Designing a minibinder against a Chloroflexota response regulator

The target is a response regulator transcription factor from a Chloroflexota bacterium, possibly just one domain of it. Its site combines a helical face, a strand and nearby loops.

Target: MRIVVADGNRATRYGVSAALRDEPDMAIVGEAEDGYAAIRLAQDLRPDVLVVDLSLARIRGLDVIRELAAALPQIRILVFSNETRLRADAFREGAAAFVTKDSREEKLLSEIRRVTAPTHSSASIVGRAMQP

Starting binder, 71 residues: MRRLTDEEILDRAIELHDRLYEAVRRGASPEEISELLDKLEELRSQIPEEAERDFQSAFFLSDRVARRYRR

Here is the predicted structure of the unmutated complex.
Amino acid sequence: MRIVVADGNRATRYGVSAALRDEPDMAIVGEAEDGYAAIRLAQDLRPDVLVVDLSLARIRGLDVIRELAAALPQIRILVFSNETRLRADAFREGAAAFVTKDSREEKLLSEIRRVTAPTHSSASIVGRAMQP
Amino acid sequence: MRRLTDEEILDRAIELHDRLYEAVRRGASPEEISELLDKLEELRSQIPEEAERDFQSAFFLSDRVARRYRR
Repeated sequence: MRIVVADGNRATRYGVSAALRDEPDMAIVGEAEDGYAAIRLAQDLRPDVLVVDLSLARIRGLDVIRELAAALPQIRILVFSNETRLRADAFREGAAAFVTKDSREEKLLSEIRRVTAPTHSSASIVGRAMQP
Repeated sequence: MRRLTDEEILDRAIELHDRLYEAVRRGASPEEISELLDKLEELRSQIPEEAERDFQSAFFLSDRVARRYRR
């Protein structure tokens, strides 16, 4: 699993990187500090997952989600943000998951695994995974 | 009085978390692990209120270890 982390805050980028340290199937392949860099790295690196903050500079997180969902729909987008009132908007734009930054480490890891899991566990509608 | 900047706090947190990670991996004593956790909590208390949310994930490891070692 190849992961890009997009967050303007170095402490958050470090925290996500450290959380993945013991996960042998996960690797951070790039970090972005703003929305422009997030889109560029997603295009250049074609990660499996983009972990994205909604408060990105230059290009806002919701706009990053919308653009990438249209241009590179194979990338699974996990929002990692405390902007909880934007949760519905994030899913509408194409996010696969929403994790708050006050969540436990295990929640972040389990949601990353869930959004990259094989999609045929059910014959019904298989699309956005929504989790409260 | 001299206070740490956010970047200095993060650099110290990274160093202490690296020490904690290695201590857990090698099965260090509960006393050694508790001392590292105490240092991390003291460091965390120095984070300005407006920055606390940005730092939450930087303390994922120490939070997880503390839950296992809480008495």

The binder's first helix lies along target R10, Y14, R21 and D22, while its third runs past target A11, G15 and F80 toward E105 and E106. All structures and binding outcomes here are computed, not measured. Substitutions are always in the binder, and each variant is compared with the reference, the best design so far.

Problem. Does D18G+D54Y+F55Y+A58D push predicted affinity up or down?

Solution. Down, sharply, with no reliable pose. Binder D18 loses the charge that pairs with target R21, and position 58 brings a charge against target A11 and Y14. Either could be costly.

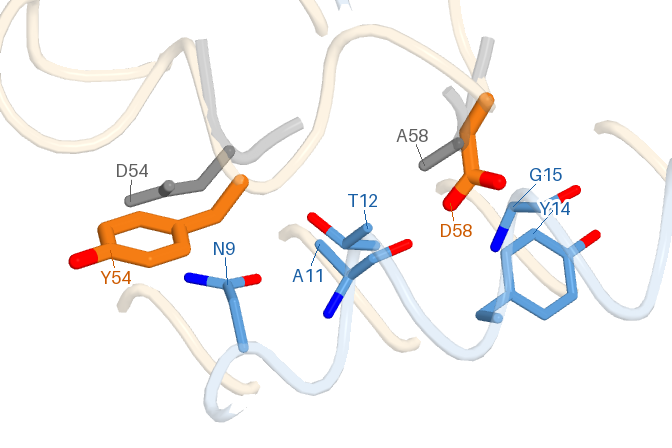
D54Y+A58D overlaid on the reference pose near target N9, A11 and Y14, with old side chains gray, new ones orange and target residues blue. Here and below, any dashes link polar atoms that lie close in one sampled model; the text follows the consensus of the predictions, so the two can differ.

Problem. Is F60P+R64K predicted to bind worse?

Solution. Yes, much worse, and its placement is uncertain. Binder F60 rests on target F80 and E105; proline removes that ring and probably disrupts the third helix.

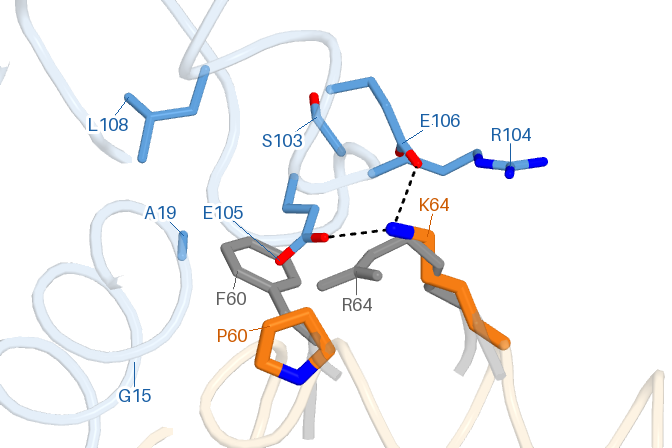
F60P+R64K near target R104, E105 and E106.

Problem. True or false: L10W+I14E+Y21H+L61N favors binding in the model.

Solution. False; it strongly disfavors binding, leaving no dependable pose. Binder L10 and I14 both lie against target Y14, where extra bulk or a charge may fit poorly.

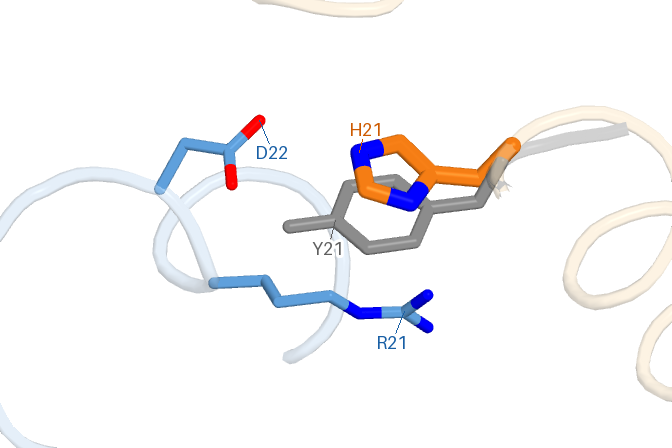
Y21H overlaid on the reference pose beside target R21 and D22.

Problem. Tell me plainly whether E7A+R53L+A58I+R64L helps or harms predicted binding.

Solution. It harms it greatly, and no convincing complex emerges. Binder E7 and R64 form salt bridges with target R10 and E105, which uncharged replacements cannot do.

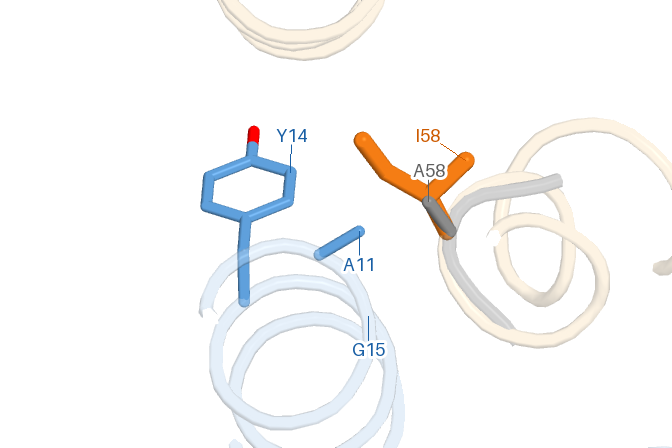
A58I beside target A11, Y14 and G15.

Problem. Going by the prediction, would we regret ordering I14L+F55Q+R64H+R67Y?

Solution. Probably; binding gets far worse, without a settled pose. Removing both arginines plausibly leaves target E105 and E106 short of positive partners.

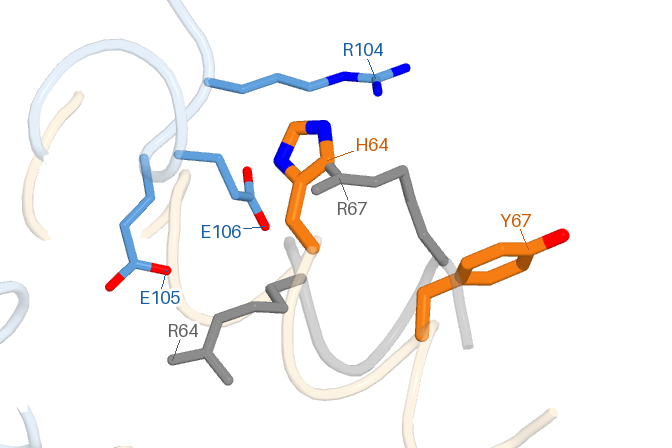
R64H+R67Y overlaid on the reference pose near target R104, E105 and E106.

Problem. Which way does S57V+F60M+L61M+R71Q move predicted affinity?

Solution. Up. Binder S57 hydrogen-bonds to the backbone of target T12; valine gives up that bond but packs against target T12 and K101 as well as G15 and F80. Binder M60 keeps target E105 but leaves F80, M61 only grazes the target, and Q71 makes no lasting contact. A compact nonpolar group may suit this recess, though no substitution is isolated. All four enter the reference.

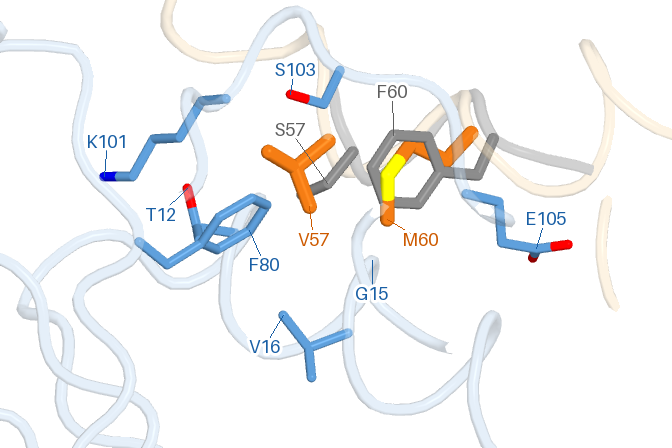
S57V+F60M among target T12, G15, F80, K101 and E105.

Problem. Should we expect L10A+I14L+F55I+M60Q to bind worse?

Solution. Yes, far worse, with no trustworthy pose. Alanine shortens binder L10, which covers target R10 and A11, and glutamine makes position 60 polar. Lost nonpolar packing is a reasonable suspect.

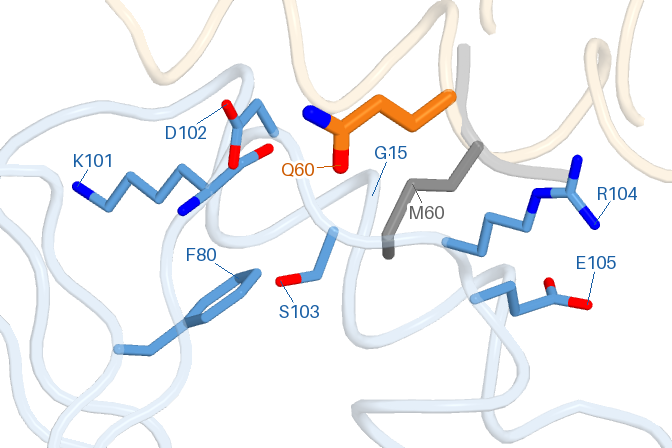
M60Q overlaid on the reference pose near target F80, R104 and E105.

Problem. True or false: relative to the reference, E7D+R67A favors modelled binding.

Solution. False; it disfavors binding. Binder D7 makes a salt bridge with target R10, which E7 only brushes in this reference. But A67 loses the arginine's packing on target R104 and its bridge to E106, which seems to outweigh that gain.

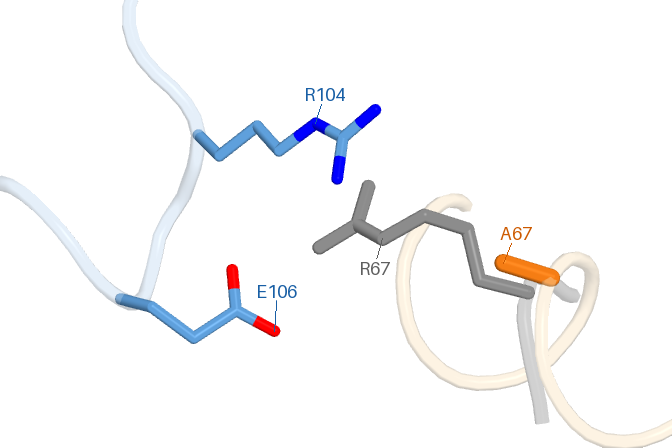
R67A beside target R104 and E106.

Problem. Does D54P+V57I help or harm computed binding?

Solution. It harms it badly, and the pose is unresolved. Binder D54 has a backbone hydrogen bond with target N9 that proline could disturb, and isoleucine may overfill the space around V57.

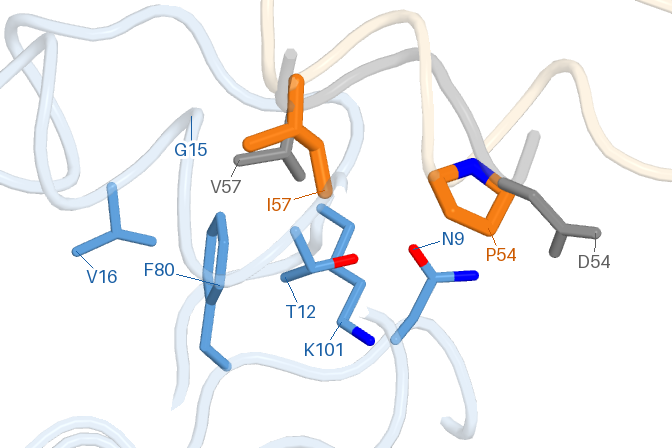
D54P+V57I near target N9, T12, G15 and F80.

Problem. Is L10F+R25H+V57Y+R67G an order the model says we would regret?

Solution. Probably; binding drops steeply and no firm pose remains. Tyrosine may be too large beside target G15 and F80, and the arginines bridging to target D22 and E106 are both gone.

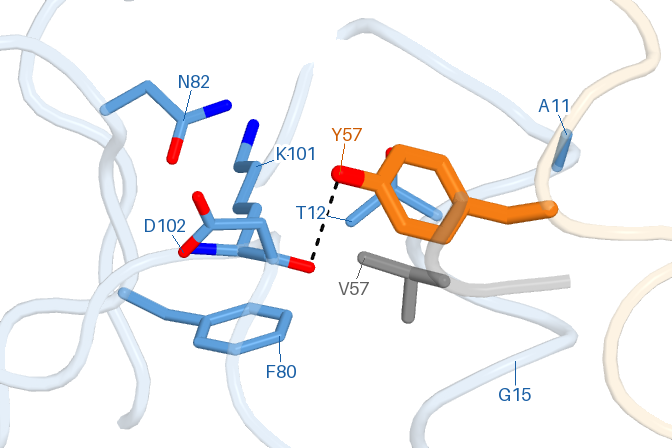
V57Y among target T12, G15, F80 and K101.

Problem. What is your opinion: does H17S+R53E send predicted affinity up or down?

Solution. Up. Binder E53 retains the arginine's packing on target N82 and adds a hydrogen bond to it. Binder S17 still touches target Y14, and binder D18 gains a hydrogen bond to that tyrosine, perhaps because serine leaves more room. The credit cannot be divided, and both join the reference.

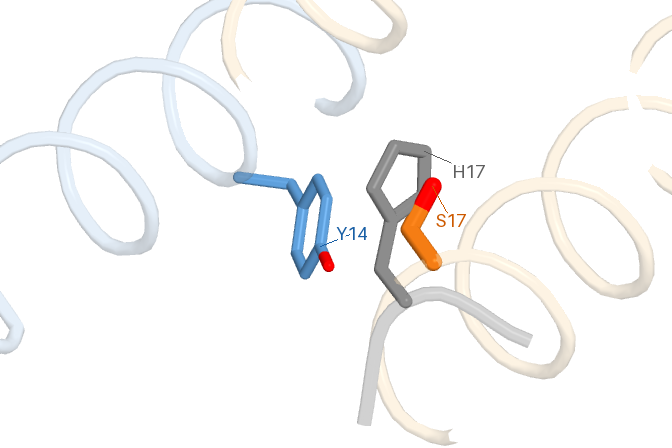
H17S beside target Y14.

Problem. Is L10F+Y21L going to bind worse in the model?

Solution. Yes, much worse. Binder F10 adds contact with target Y14, but L21 keeps only target R21, losing the tyrosine's packing and hydrogen bond with D22. Binder E53 also stops packing on target N82. The lost polar anchor may matter more than the added ring.

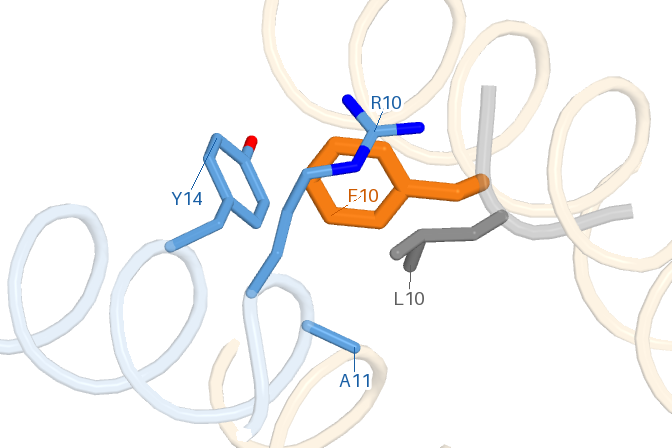
L10F near target R10, A11 and Y14.

Problem. True or false: L10F+I14Y+M61Q+R64K is predicted to favor binding.

Solution. False; it heavily disfavors binding. Binder K64 preserves the bridge to target E105, and Q61 gains a hydrogen bond to target R21. However, binder E7, E53 and A58 lose interactions with target R10, N82 and A11, respectively. Two new rings against target Y14 may shift the binder.

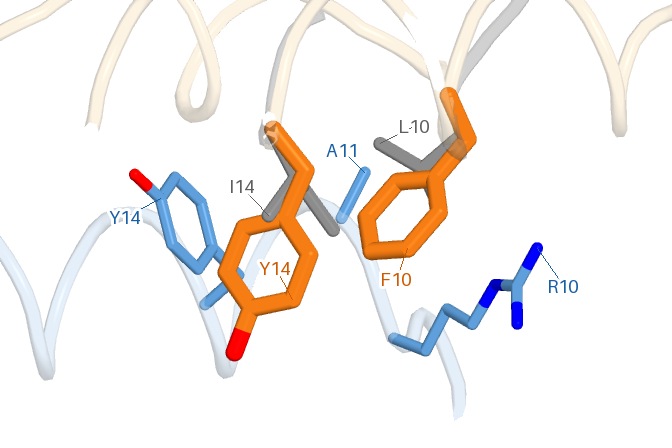
L10F+I14Y against target R10, A11 and Y14.

Problem. Plainly, is E7Q+D18Y expected to help or harm binding?

Solution. To harm it severely, with no credible pose. Both substitutions remove negative charges, which pair with target R10 and R21. Binder D18 also supplies the hydrogen bond to target Y14.

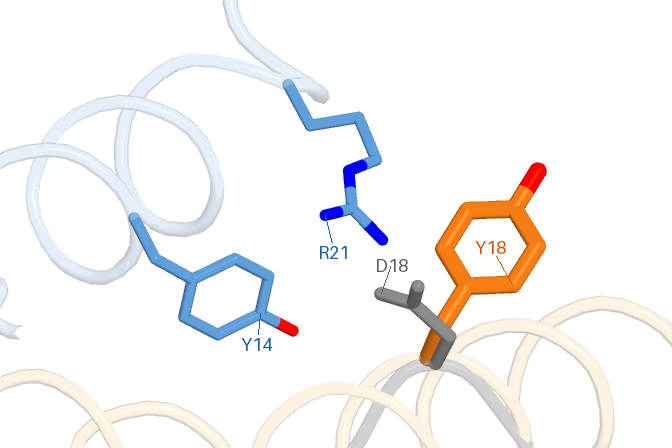
D18Y overlaid on the reference pose near target Y14 and R21.

Problem. On computed binding, would we regret F55M+Q56E?

Solution. Not really; binding is about unchanged. Binder M55, like phenylalanine, only skims target A11. Similar in shape to glutamine, binder E56 keeps the hydrogen bond to target N82 and the packing on K101 and D102. The reference stays.

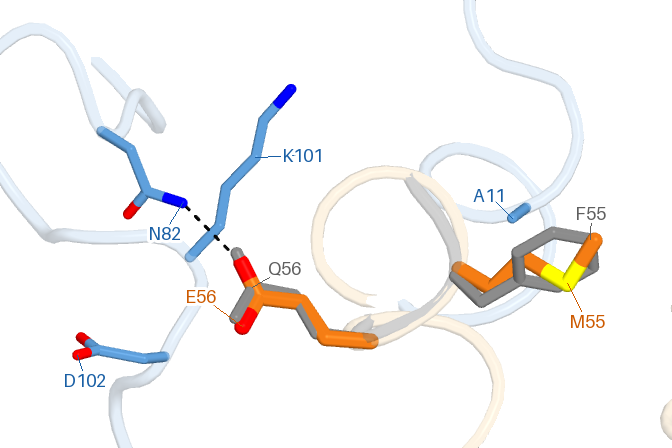
F55M+Q56E near target A11, N82, K101 and D102.

Problem. Does modelled affinity rise or fall with L10D+V57I+R64P+R67Q?

Solution. It falls a long way, and the binder has no clear placement. Aspartate replaces a packing leucine, proline interrupts a helix, and the charges facing target E105 and E106 disappear. Any could contribute.

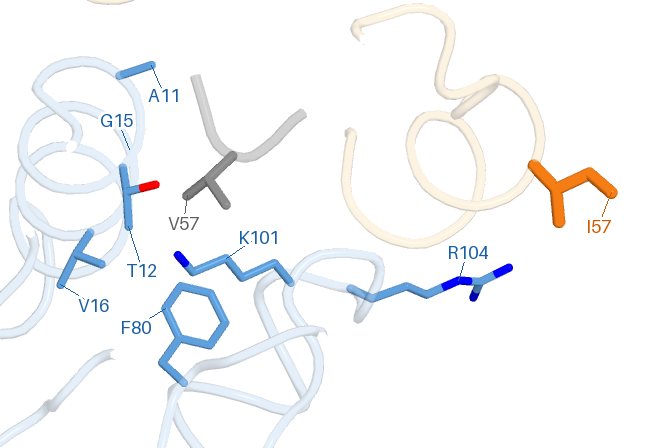
V57I overlaid on the reference pose near target T12, G15 and F80.

Problem. Will V57I+A58G bind worse, according to the prediction?

Solution. Yes, far worse, with an uncertain pose. Glycine removes the methyl group resting on target A11 and tends to loosen helices. Every variant with V57I so far fares badly, suggesting a tight fit, but none tests it alone.

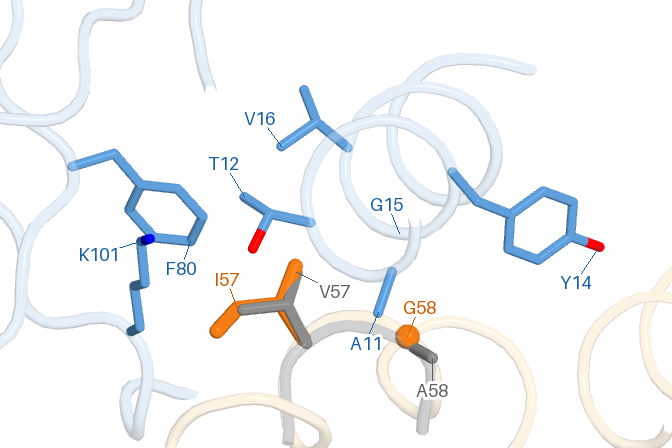
V57I+A58G near target A11, G15 and F80.

Problem. True or false: Y21K+D54N+V57Y+R67K favors computed binding.

Solution. False; it greatly disfavors binding, and no pose is well supported. Lysine at binder position 21 puts a positive charge near target R21, and tyrosine may again crowd the valine's recess.

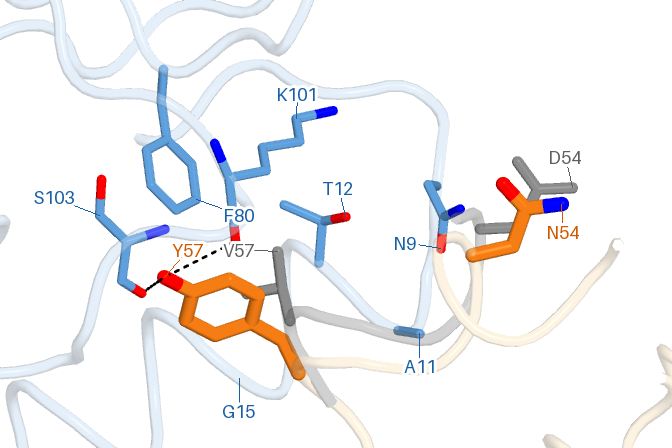
D54N+V57Y near target N9, T12, G15 and F80.

Problem. Tell me whether A58L+R67K helps or harms predicted binding.

Solution. It harms it. Binder L58 reaches target Y14 as well as A11, but K67 loses the bridge to target E106 and the packing on R104, while remaining near that like charge. Charge alone apparently cannot replace arginine's reach and shape, though the leucine may share the blame.

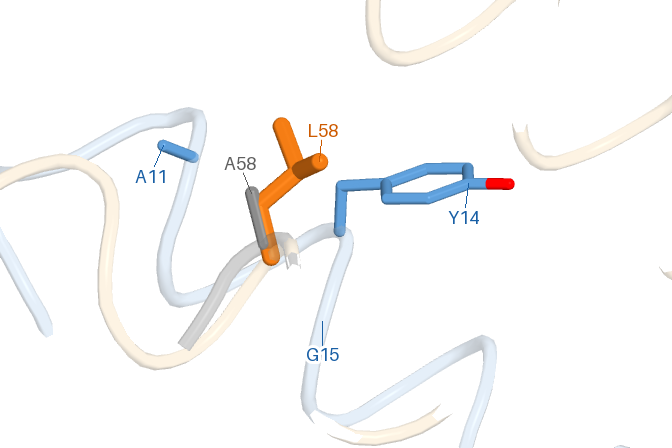
A58L beside target A11, Y14 and G15.

The best design overall carries H17S+R53E+S57V+F60M+L61M+R71Q. It is predicted to bind better than the start, with a confidently modelled interface.

Final binder: MRRLTDEEILDRAIELSDRLYEAVRRGASPEEISELLDKLEELRSQIPEEAEEDFQVAFMMSDRVARRYRQ

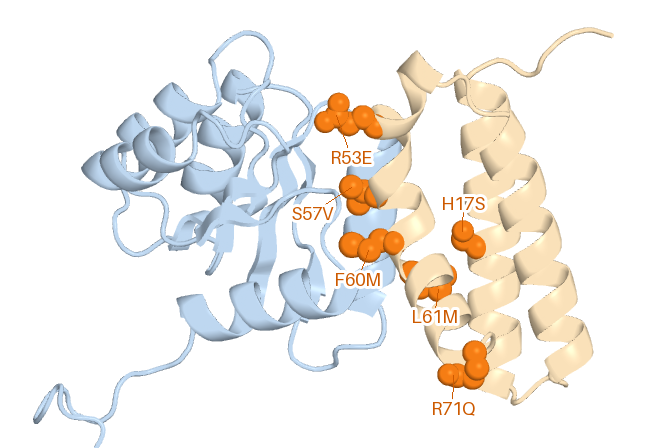
The final complex, with the target pale blue, the binder pale orange and side chains changed from the start as orange spheres.

What does this target want? Since substitutions come in groups, the preferences are inferences. On the binder's first helix, the predictions favor acids at 7, 11 and 18 to meet target R10 and R21, and tyrosine at 21 for target R21 and D22. Around target Y14, they favor leucine at 10, isoleucine at 14 and a small serine at 17.

On the third helix, they favor valine at 57 against target G15 and F80, alanine at 58 on target A11, and methionine at 60 by target E105. Glutamate at 53 and glutamine or glutamate at 56 supply hydrogen bonds to target N82, while arginines at 64 and 67 pair with target E105 and E106. Position 55 appears to accept methionine as readily as phenylalanine.

The predictions argue against rings at binder positions 10 and 14, anything larger than valine at 57, proline in the third helix, and stripping away the charges that form salt bridges.